A nanobody against bacterial dihydrofolate reductase

The binder covers a patch of bacterial dihydrofolate reductase where neighboring strands expose hydrophobic and aromatic side chains. A helix bearing lysine and arginine borders the patch, as do acidic residues and the charged C-terminal tail. All structures and outcomes here are computed predictions, untested by experiment.

Target sequence: MILSHIVAVSENEVIGKDNKLLWHFSEDLTYFKKRTSGKIMIMGRKTFDSLGKPLPKRFHIVISRSLINSNNDQVKYVSSLQDAYTLAEKMTLSDSWPEEVMIVGGGQIYKESLADTDFIYLTRIPGEFNGDIHYSLTLPKDFGLAYSQFSDAHPGLRYEIWSRERSSSED

Starting nanobody: QVQLQESGGGLVQAGGSLRLSCAASGSNGSLHLMGWYRQAPGKQREFVAISVFGINEYAGSVKGRFTISRDNAKNTVYLQMNSLEPEDTAVYYCNVNVRGRHYWGQGTQVTVSA

The two are predicted to dock like this:
């Protein structure tokens, strides 16, 4: 199982306010769909609720303190991040799901999962926003920038991919 | 340790095609992040194409002309370059990511004559 963050972050490190996005770039929504389609997603309950309904062609592992049964074949509730990892790993090994598992928020789930994360798909949103949910742009030192491309359509919008490098002594 | 061997470069006339290969050896894991970069004389190395978990991205200057692909059985990544232009002349470098480590090839020369 390979863990990846996918996140859009403003220049002042804001990702949302009151569990809502503060910007609307259809290009970034298309990018999100491109990277998450056909994959397992891990998210907090508030992030899941903000979707309004489950997204098509993706599996939703939702972290919630309350035990919730879902009749939707694309949604499973779990009680912790570790339980989300256990379920996702089983699905990638036993059920033919892609080995890349996408962490899609919210802020606390990103924070708790960062140490376990191998890739970050980072959309840099131009400008500063007044928000209460943050994602640090000071990434751990073992992440390297593997890809960066400005949007052709929106000045200042930039798509980055960061990958975690491991020590050779760990091989 | 992962070793990379690039091949397929050469001299070709404008409008022609080349296929670059990058064979990875010594890998114990799947190649998840693969890229092609290029450096023309007197210029900085620039992005050409990347494949991350099978999803491909291209520099604007090569979209529709270049295709990145892979053969998992051979641990090999390819760059199919069609409709080549003199501005595509450069040393082409492959890059792969294995368990969070980036590896670079030594490069292969592509020269496109008018």
């Amino acid at each position: 199982m390979i863990l990846s963050h996918i996140v859009a972050v403003s220049e002042n490190e804001v990702i949302g306010k009151d569990n809502k996005l503060l910007w609307h770039f259809s290009e970034d929504l298309t990018y999100f769909k491109k990277r998450t389609s056909g994959k397992i997603m891990i998210m907090g309950r508030k992030t899941f609720d903000s979707l309004g309904k489950p997204l098509p062609k993706r599996f939703h592992i939702v972290i919630s303190r309350s035990l919730i049964n879902s009749n939707n074949d694309q949604v499973k509730y779990v009680s912790s991040l570790q339980d989300a990892y256990t379920l996702a790993e089983k699905m990638t090994l036993s059920d033919s799901w892609p080995e890349e598992v996408m962490i899609v928020g919210g802020g606390q789930i990103y924070k708790e999962s960062l140490a376990d994360t191998d890739f970050i798909y980072l959309t840099r949103i131009p400008g500063e926003f007044n928000g209460d949910i943050h994602y640090s742009l000071t990434l751990p030192k073992d992440f390297g920038l593997a890809y960066s491309q400005f949007s052709d359509a929106h000045p200042g919008l930039r798509y980055e991919i960061w990958s975690r490098e491991r020590s050779s002594s760990e091989d | 340790q992962v070793q990379l061997q690039e091949s397929g470069g050469g001299l070709v006339q404008a409008g022609g095609s080349l296929r670059l290969s990058c064979a990875a050896s010594g890998s114990n894991g799947s190649l998840h992040l693969m890229g092609w970069y290029r450096q023309a004389p007197g210029k900085q190395r620039e992005f050409v194409a990347i494949s991350v978990f099978g999803i491909n991205e291209y520099a604007g200057s090569v979209k529709g002309r270049f295709t990145i692909s892979r053969d998992n059985a051979k641990n090999t990544v390819y760059l199919q370059m069609n409709s080549l232009e003199p501005e595509d002349t450069a040393v082409y470098y492959c890059n792969v990511n294995v368990r969070g480590r980036h590896y670079w090839g030594q490069g292969t020369q592509v020269t496109v004559s008018a």

Numbering is sequential along each chain and follows no antibody scheme. The binder meets the target with its three variable loops, CDR1, CDR2 and CDR3, and part of its framework. Each step mutates the running best, initially the starting nanobody.

Step 1, Phe53Asp with Arg101Phe, is a predicted regression from the running best. In CDR2, Phe53 lies against target Ile2, Glu100 and Phe119. Aspartate trades that packing for a salt bridge to target Lys39, while approaching the negative charge of Glu100. In CDR3, Phe101 spreads along the target's tail from Arg166 to Ser168, where arginine touched only Ser167. Lost packing and repulsion are plausible causes, but neither mutation is isolated.

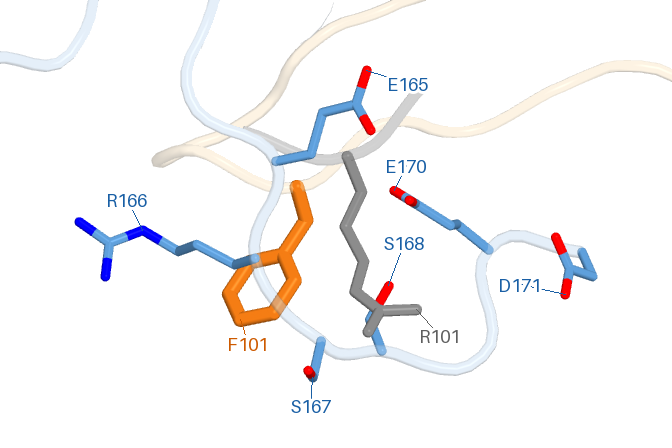
Arg101Phe beside target Arg166, Ser167 and Ser168, with the old side chain gray, the new one orange and target residues blue. Each close-up shows one of several predicted models, with close polar atoms joined by dashes; a bond that most other predictions lack is treated as absent in the text.

In step 2, with Phe53Arg, Arg99Tyr, Gly100Ala and Arg101Thr, the binder is predicted to underperform the running best by a wide margin. The original CDR3 holds the target's tail through a salt bridge from Arg99 to target Asp171 and a backbone hydrogen bond from Gly100 to target Glu165. The mutant cannot be placed reliably, so its contacts offer no explanation.

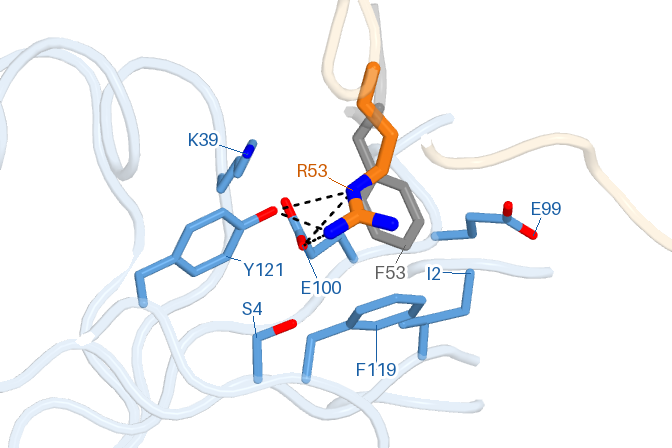
Phe53Arg with target Ile2, Glu100 and Phe119.

Relative to the running best, Phe53Met in step 3 seems to leave modelled complex formation unaffected. Methionine keeps the contacts with target Ile2, Glu100 and Phe119 and also reaches Glu99. A flexible hydrophobic chain can apparently substitute for the ring, but without a gain, Phe53 stays.

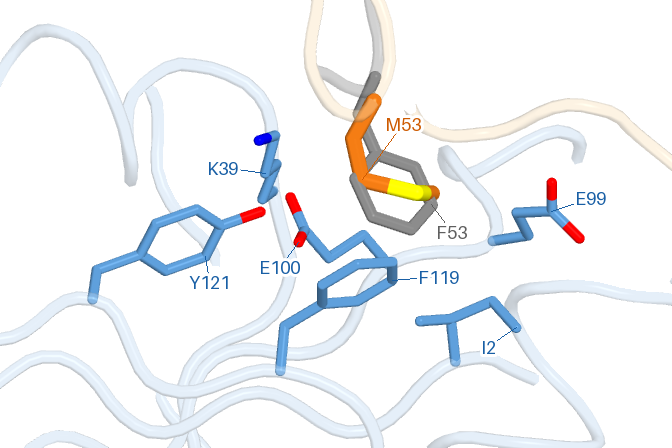
Phe53Met with target Ile2, Glu99, Glu100 and Phe119.

Step 4, Phe53Tyr, is predicted to bind more loosely than the running best. Tyrosine still meets target Glu100 and Phe119 but loses Ile2. Its added hydroxyl may keep the ring from settling against that nonpolar side chain.

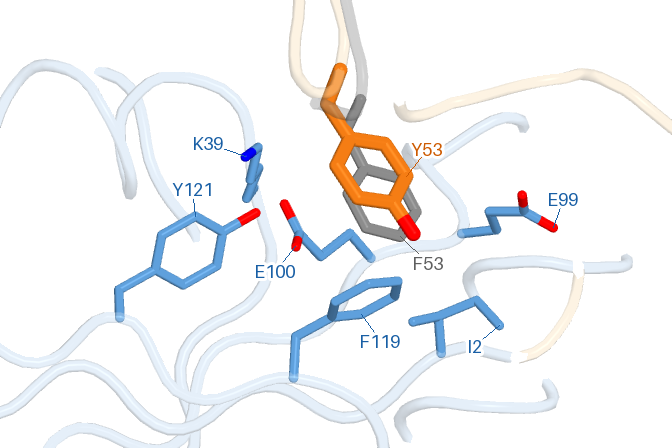
Phe53Tyr with target Ile2, Glu100 and Phe119.

Step 5 combines Phe53Pro, Ile55Val, Glu57Asp and Gly100Tyr, and is a large computed regression. Beforehand, Ile55 in CDR2 rests on Lys34 and Arg35 of the target helix, and Glu57 forms salt bridges with both. Shorter side chains or a proline-constrained loop could disturb this arrangement, but no dependable model of the complex emerges to show it.

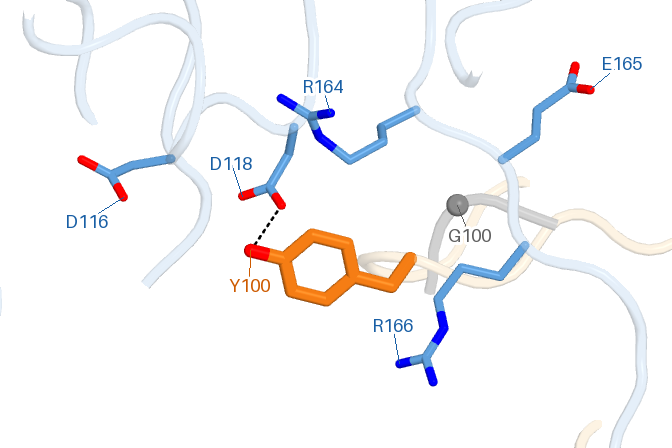
Gly100Tyr with target Asp118, Arg164, Glu165 and Arg166.

With Leu33Trp and Ile55Gln in step 6, the binder is expected to underperform the running best. Leu33 in CDR1 touches target Phe119 and Ala146; tryptophan keeps Ala146 but exchanges Phe119 for Tyr147 and Ile161. Gln55 retains the helix contacts and adds a hydrogen bond to the backbone of target Lys34. Binder Val52, however, loses target Tyr121, perhaps because the bulky indole displaces nearby packing.

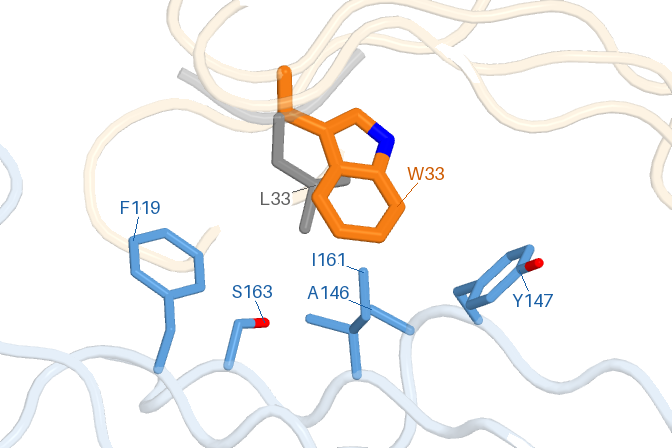
Leu33Trp with target Phe119, Ala146, Tyr147 and Ile161.

In step 7, Val52Pro, Phe53Glu, Ile55Leu and Gly100Thr seem to strongly disfavor modelled complex formation. Val52 normally sits against target Arg35, Tyr121 and Ile161, with its backbone hydrogen-bonded to Arg35. Proline could distort this part of CDR2, although the mutant's position is too uncertain to assign a cause.

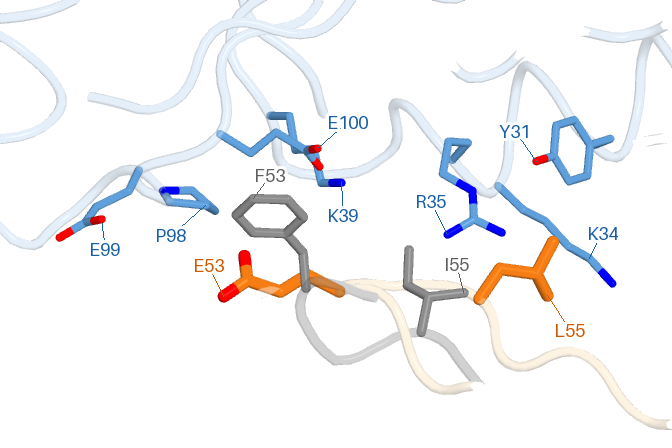
Phe53Glu and Ile55Leu with target Lys34, Arg35 and Glu100.

Step 8, comprising Ile50Leu, Val52Ile, Phe53Leu and Gly100Asp, gives looser predicted binding than the running best. The conservative CDR2 mutations preserve most contacts, including that of position 50 with target Tyr147. Asp100 loses the backbone bond to target Glu165 and finds no stable partner, while binder His102 loses its hydrogen bond to target Ser163. This suggests, without isolating it, a cost in CDR3.

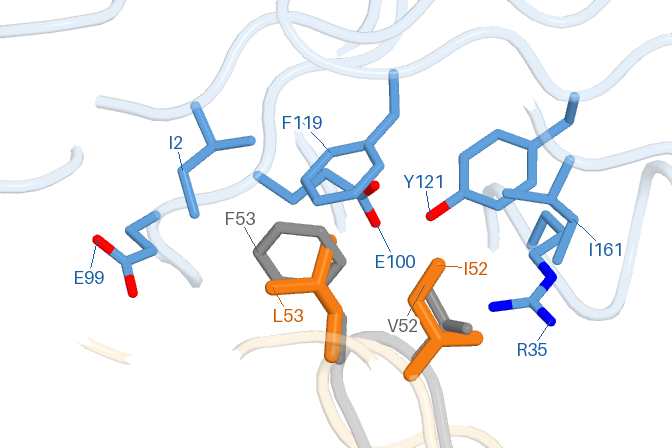
Phe53Leu and Val52Ile with target Ile2, Phe119, Tyr121 and Ile161.

Step 9, Asn97Ser, brings essentially no predicted change from the running best. Asn97 in CDR3 hydrogen-bonds to target Ser163, which the shorter serine only grazes. That bond appears to contribute little, and the mutation is not kept.

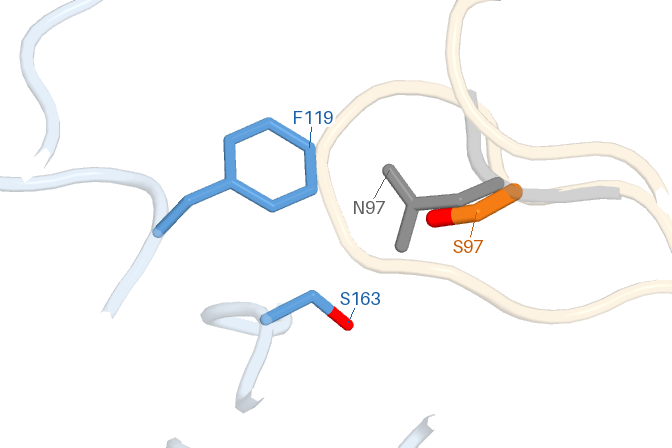
Asn97Ser with target Phe119 and Ser163.

Given Ser30Asn, Phe53Leu, Ile55Phe and Gly100Ala in step 10, the binder is computed to underperform the running best. Position 30 in CDR1 remains at the fringe, and Leu53 keeps the partners of phenylalanine. Phe55 loses target Arg35, and Ala100 merely brushes the tail, without the backbone bond to target Glu165. Either loss could matter.

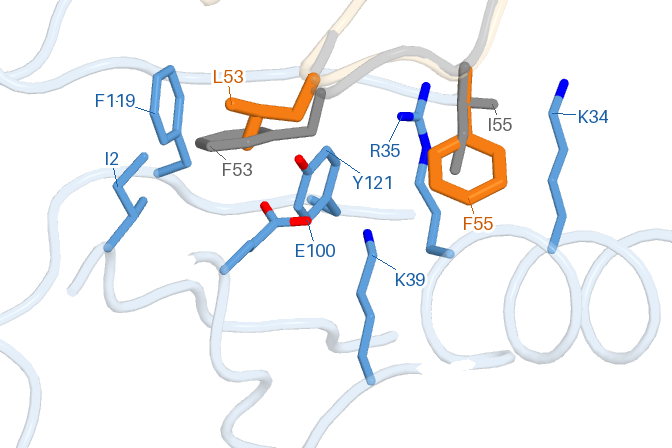
Phe53Leu and Ile55Phe with target Ile2, Lys34, Arg35 and Phe119.

Relative to the running best, Phe53Asn and Glu57Met in step 11 are predicted to disfavor complex formation greatly. Asn53 replaces hydrophobic packing with a hydrogen bond to target Glu100. Met57 gives up the salt bridges to the helix and lies against target Tyr31, Tyr147 and Ile161. Together, the new interactions apparently fail to repay those surrendered.

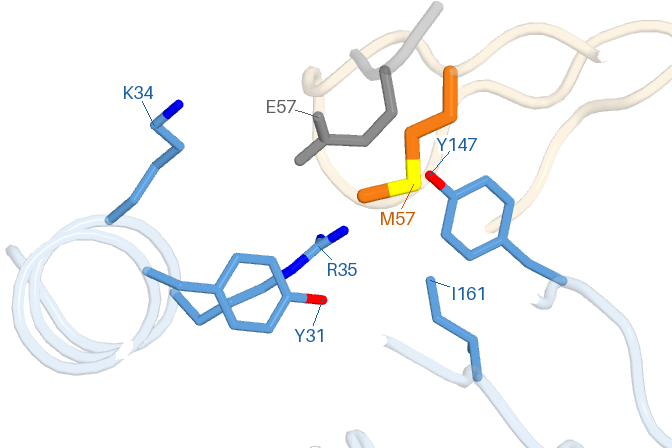
Glu57Met with target Tyr31, Lys34, Arg35 and Tyr147.

Step 12, Gly100Arg, is predicted to bind more tightly than the running best. Where glycine offered a backbone bond to target Glu165, arginine makes one to Arg166, lies along Arg164 to Arg166, and forms a salt bridge with Asp118. The charge pair and added packing probably outweigh both the nearby positive charge of target Arg164 and the loss of binder Asn97's hydrogen bond. Gly100Arg is carried forward.

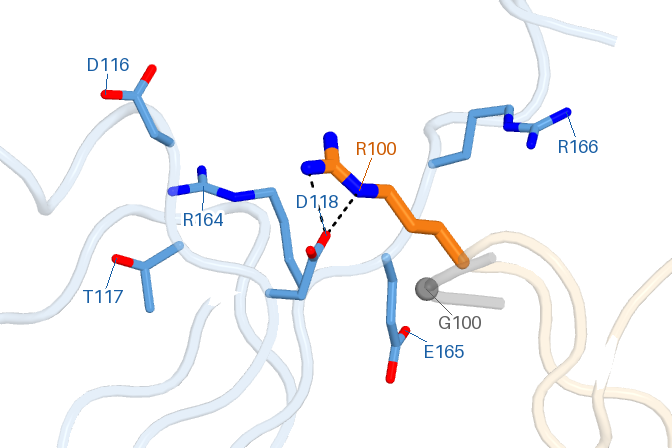
Gly100Arg with target Asp118, Arg164, Glu165 and Arg166.

Step 13, His32Ala with Glu57His, is a computed improvement on the running best. In CDR1, His32 contacted target Ile2 and Glu99; alanine instead touches Phe119, and binder Ser30 takes up a hydrogen bond to Glu99. His57 trades the salt bridges for hydrogen bonds to target Arg35 and Tyr147, and rests against Tyr31 and Tyr147. A polar ring may suit this partly aromatic site, though the credit cannot be divided. Both mutations are kept.

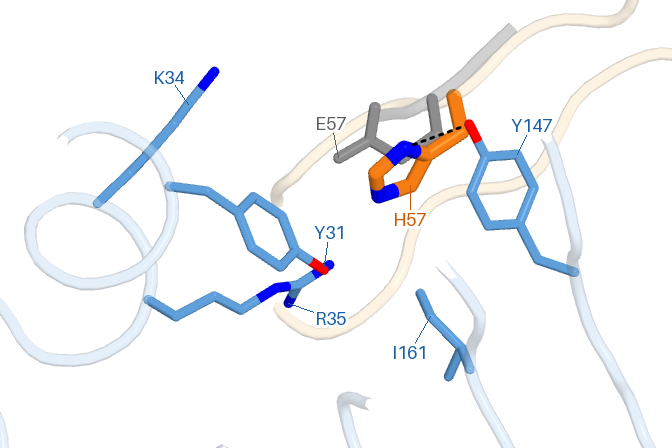
Glu57His with target Tyr31, Arg35 and Tyr147.

With Asn28Thr in step 14, the binder is expected to perform like the running best. Neither side chain at this CDR1 position makes lasting contact with the target, which fits the neutral result. Asn28 stays.

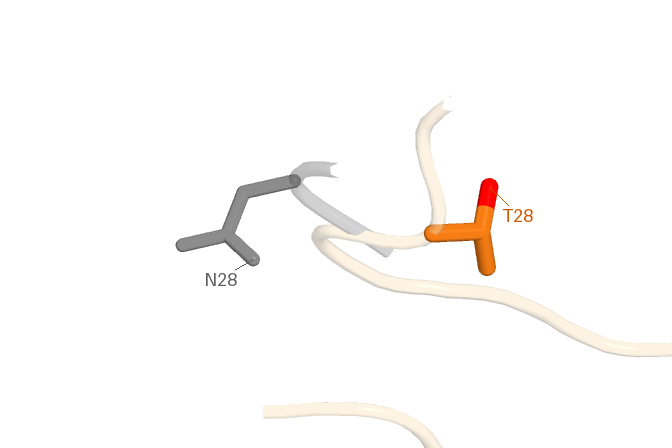
Asn28Thr, with the old binder laid onto the new pose and no target residue near enough to draw.

In step 15, Phe53Glu seems to strongly disfavor modelled complex formation. Glutamate loses target Ile2 and Phe119 and puts a negative charge beside target Glu100. New hydrogen bonds from binder Asn97 and Arg100 do not compensate. This single mutation shows the sensitivity of position 53, probably through both lost packing and repulsion.

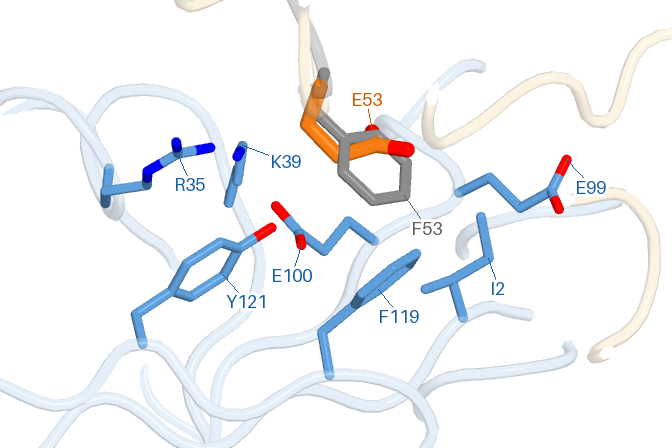
Phe53Glu with target Ile2, Glu100 and Phe119.

Step 16 introduces Leu31Phe, Met34Ala, Gly54Ala and Asn97Tyr, and predicted binding is tighter than for the running best. Asn97 only skimmed target Phe119, Ser163 and Arg164, whereas tyrosine packs against them and hydrogen-bonds to the Arg164 backbone. Binder Val52 gains target Phe119, and Arg100 bonds to the backbone of target Met1. The Ser30 bond disappears, as does a salt bridge from binder Lys63 to target Asp152. Tyr97 is the most visible explanation, but the other mutations, which make no steady contact, might reshape the loops. All four are carried forward.

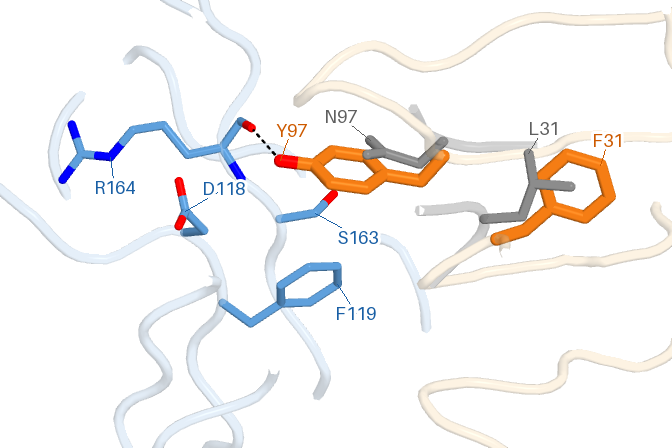
Asn97Tyr and Leu31Phe with target Phe119, Ser163 and Arg164.

Step 17, Leu33Ile, yields no appreciable predicted change from the running best. Both isomers touch target Phe119, suggesting that either medium-sized hydrophobic side chain serves. Leu33 is retained.

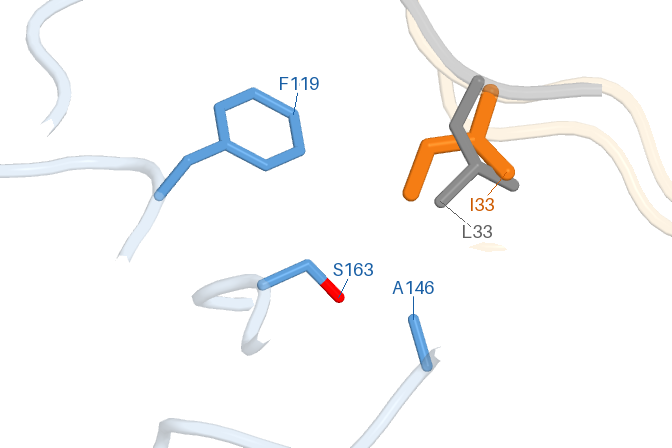
Leu33Ile with target Phe119, Ala146 and Ser163.

With Arg101Pro in step 18, the binder is predicted to fall far below the running best. Arg101 by now forms a salt bridge with target Glu165, which proline exchanges for contact with Arg166. Binder Tyr97 also loses its hold on target Ser163 and Arg164, suggesting that proline's restricted backbone disturbs CDR3 more widely.

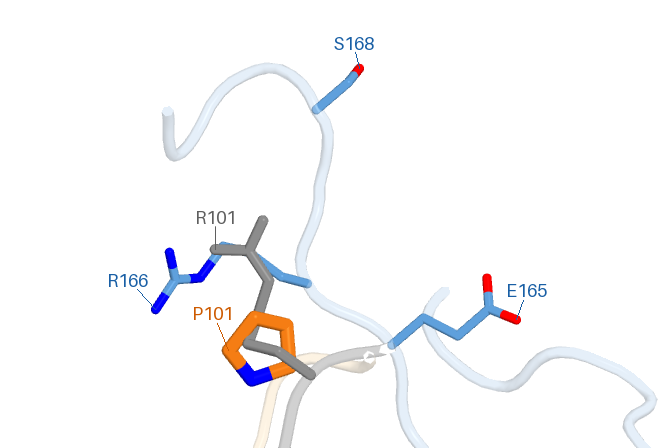
Arg101Pro with target Glu165, Arg166 and Ser168.

The overall best is the design from step 16, predicted to be far better than the start and modelled with a confident interface. It carries Leu31Phe, His32Ala, Met34Ala, Gly54Ala, Glu57His, Asn97Tyr and Gly100Arg.

Final nanobody: QVQLQESGGGLVQAGGSLRLSCAASGSNGSFALAGWYRQAPGKQREFVAISVFAINHYAGSVKGRFTISRDNAKNTVYLQMNSLEPEDTAVYYCNVYVRRRHYWGQGTQVTVSA

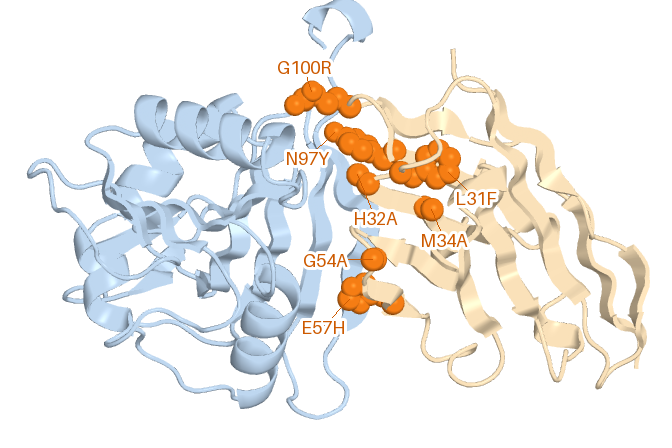
The whole final complex, with the target pale blue, the binder pale orange and side chains that differ from the start as orange spheres.

The predictions favor a binder that covers the exposed strands with well-fitted hydrophobic side chains. Binder Ala32, leucine or isoleucine at 33, Val52, and phenylalanine or methionine at 53 gather around target Phe119, with position 53 also reaching Ile2. Binder Phe47 and Ile50 cover target Tyr147. At the helix, Ile55 supplies packing and His57 hydrogen bonding, although histidine was tested only alongside Ala32.

Toward the target's tail, the predictions favor arginine at binder positions 100 and 101, paired with target Asp118 and Glu165, and probably tyrosine at 97. They argue against glutamate or tyrosine at 53 and proline at 101. Other polar residues at 53, proline in CDR2 and tryptophan at 33 also look unfavorable, though that evidence comes only from combined mutations.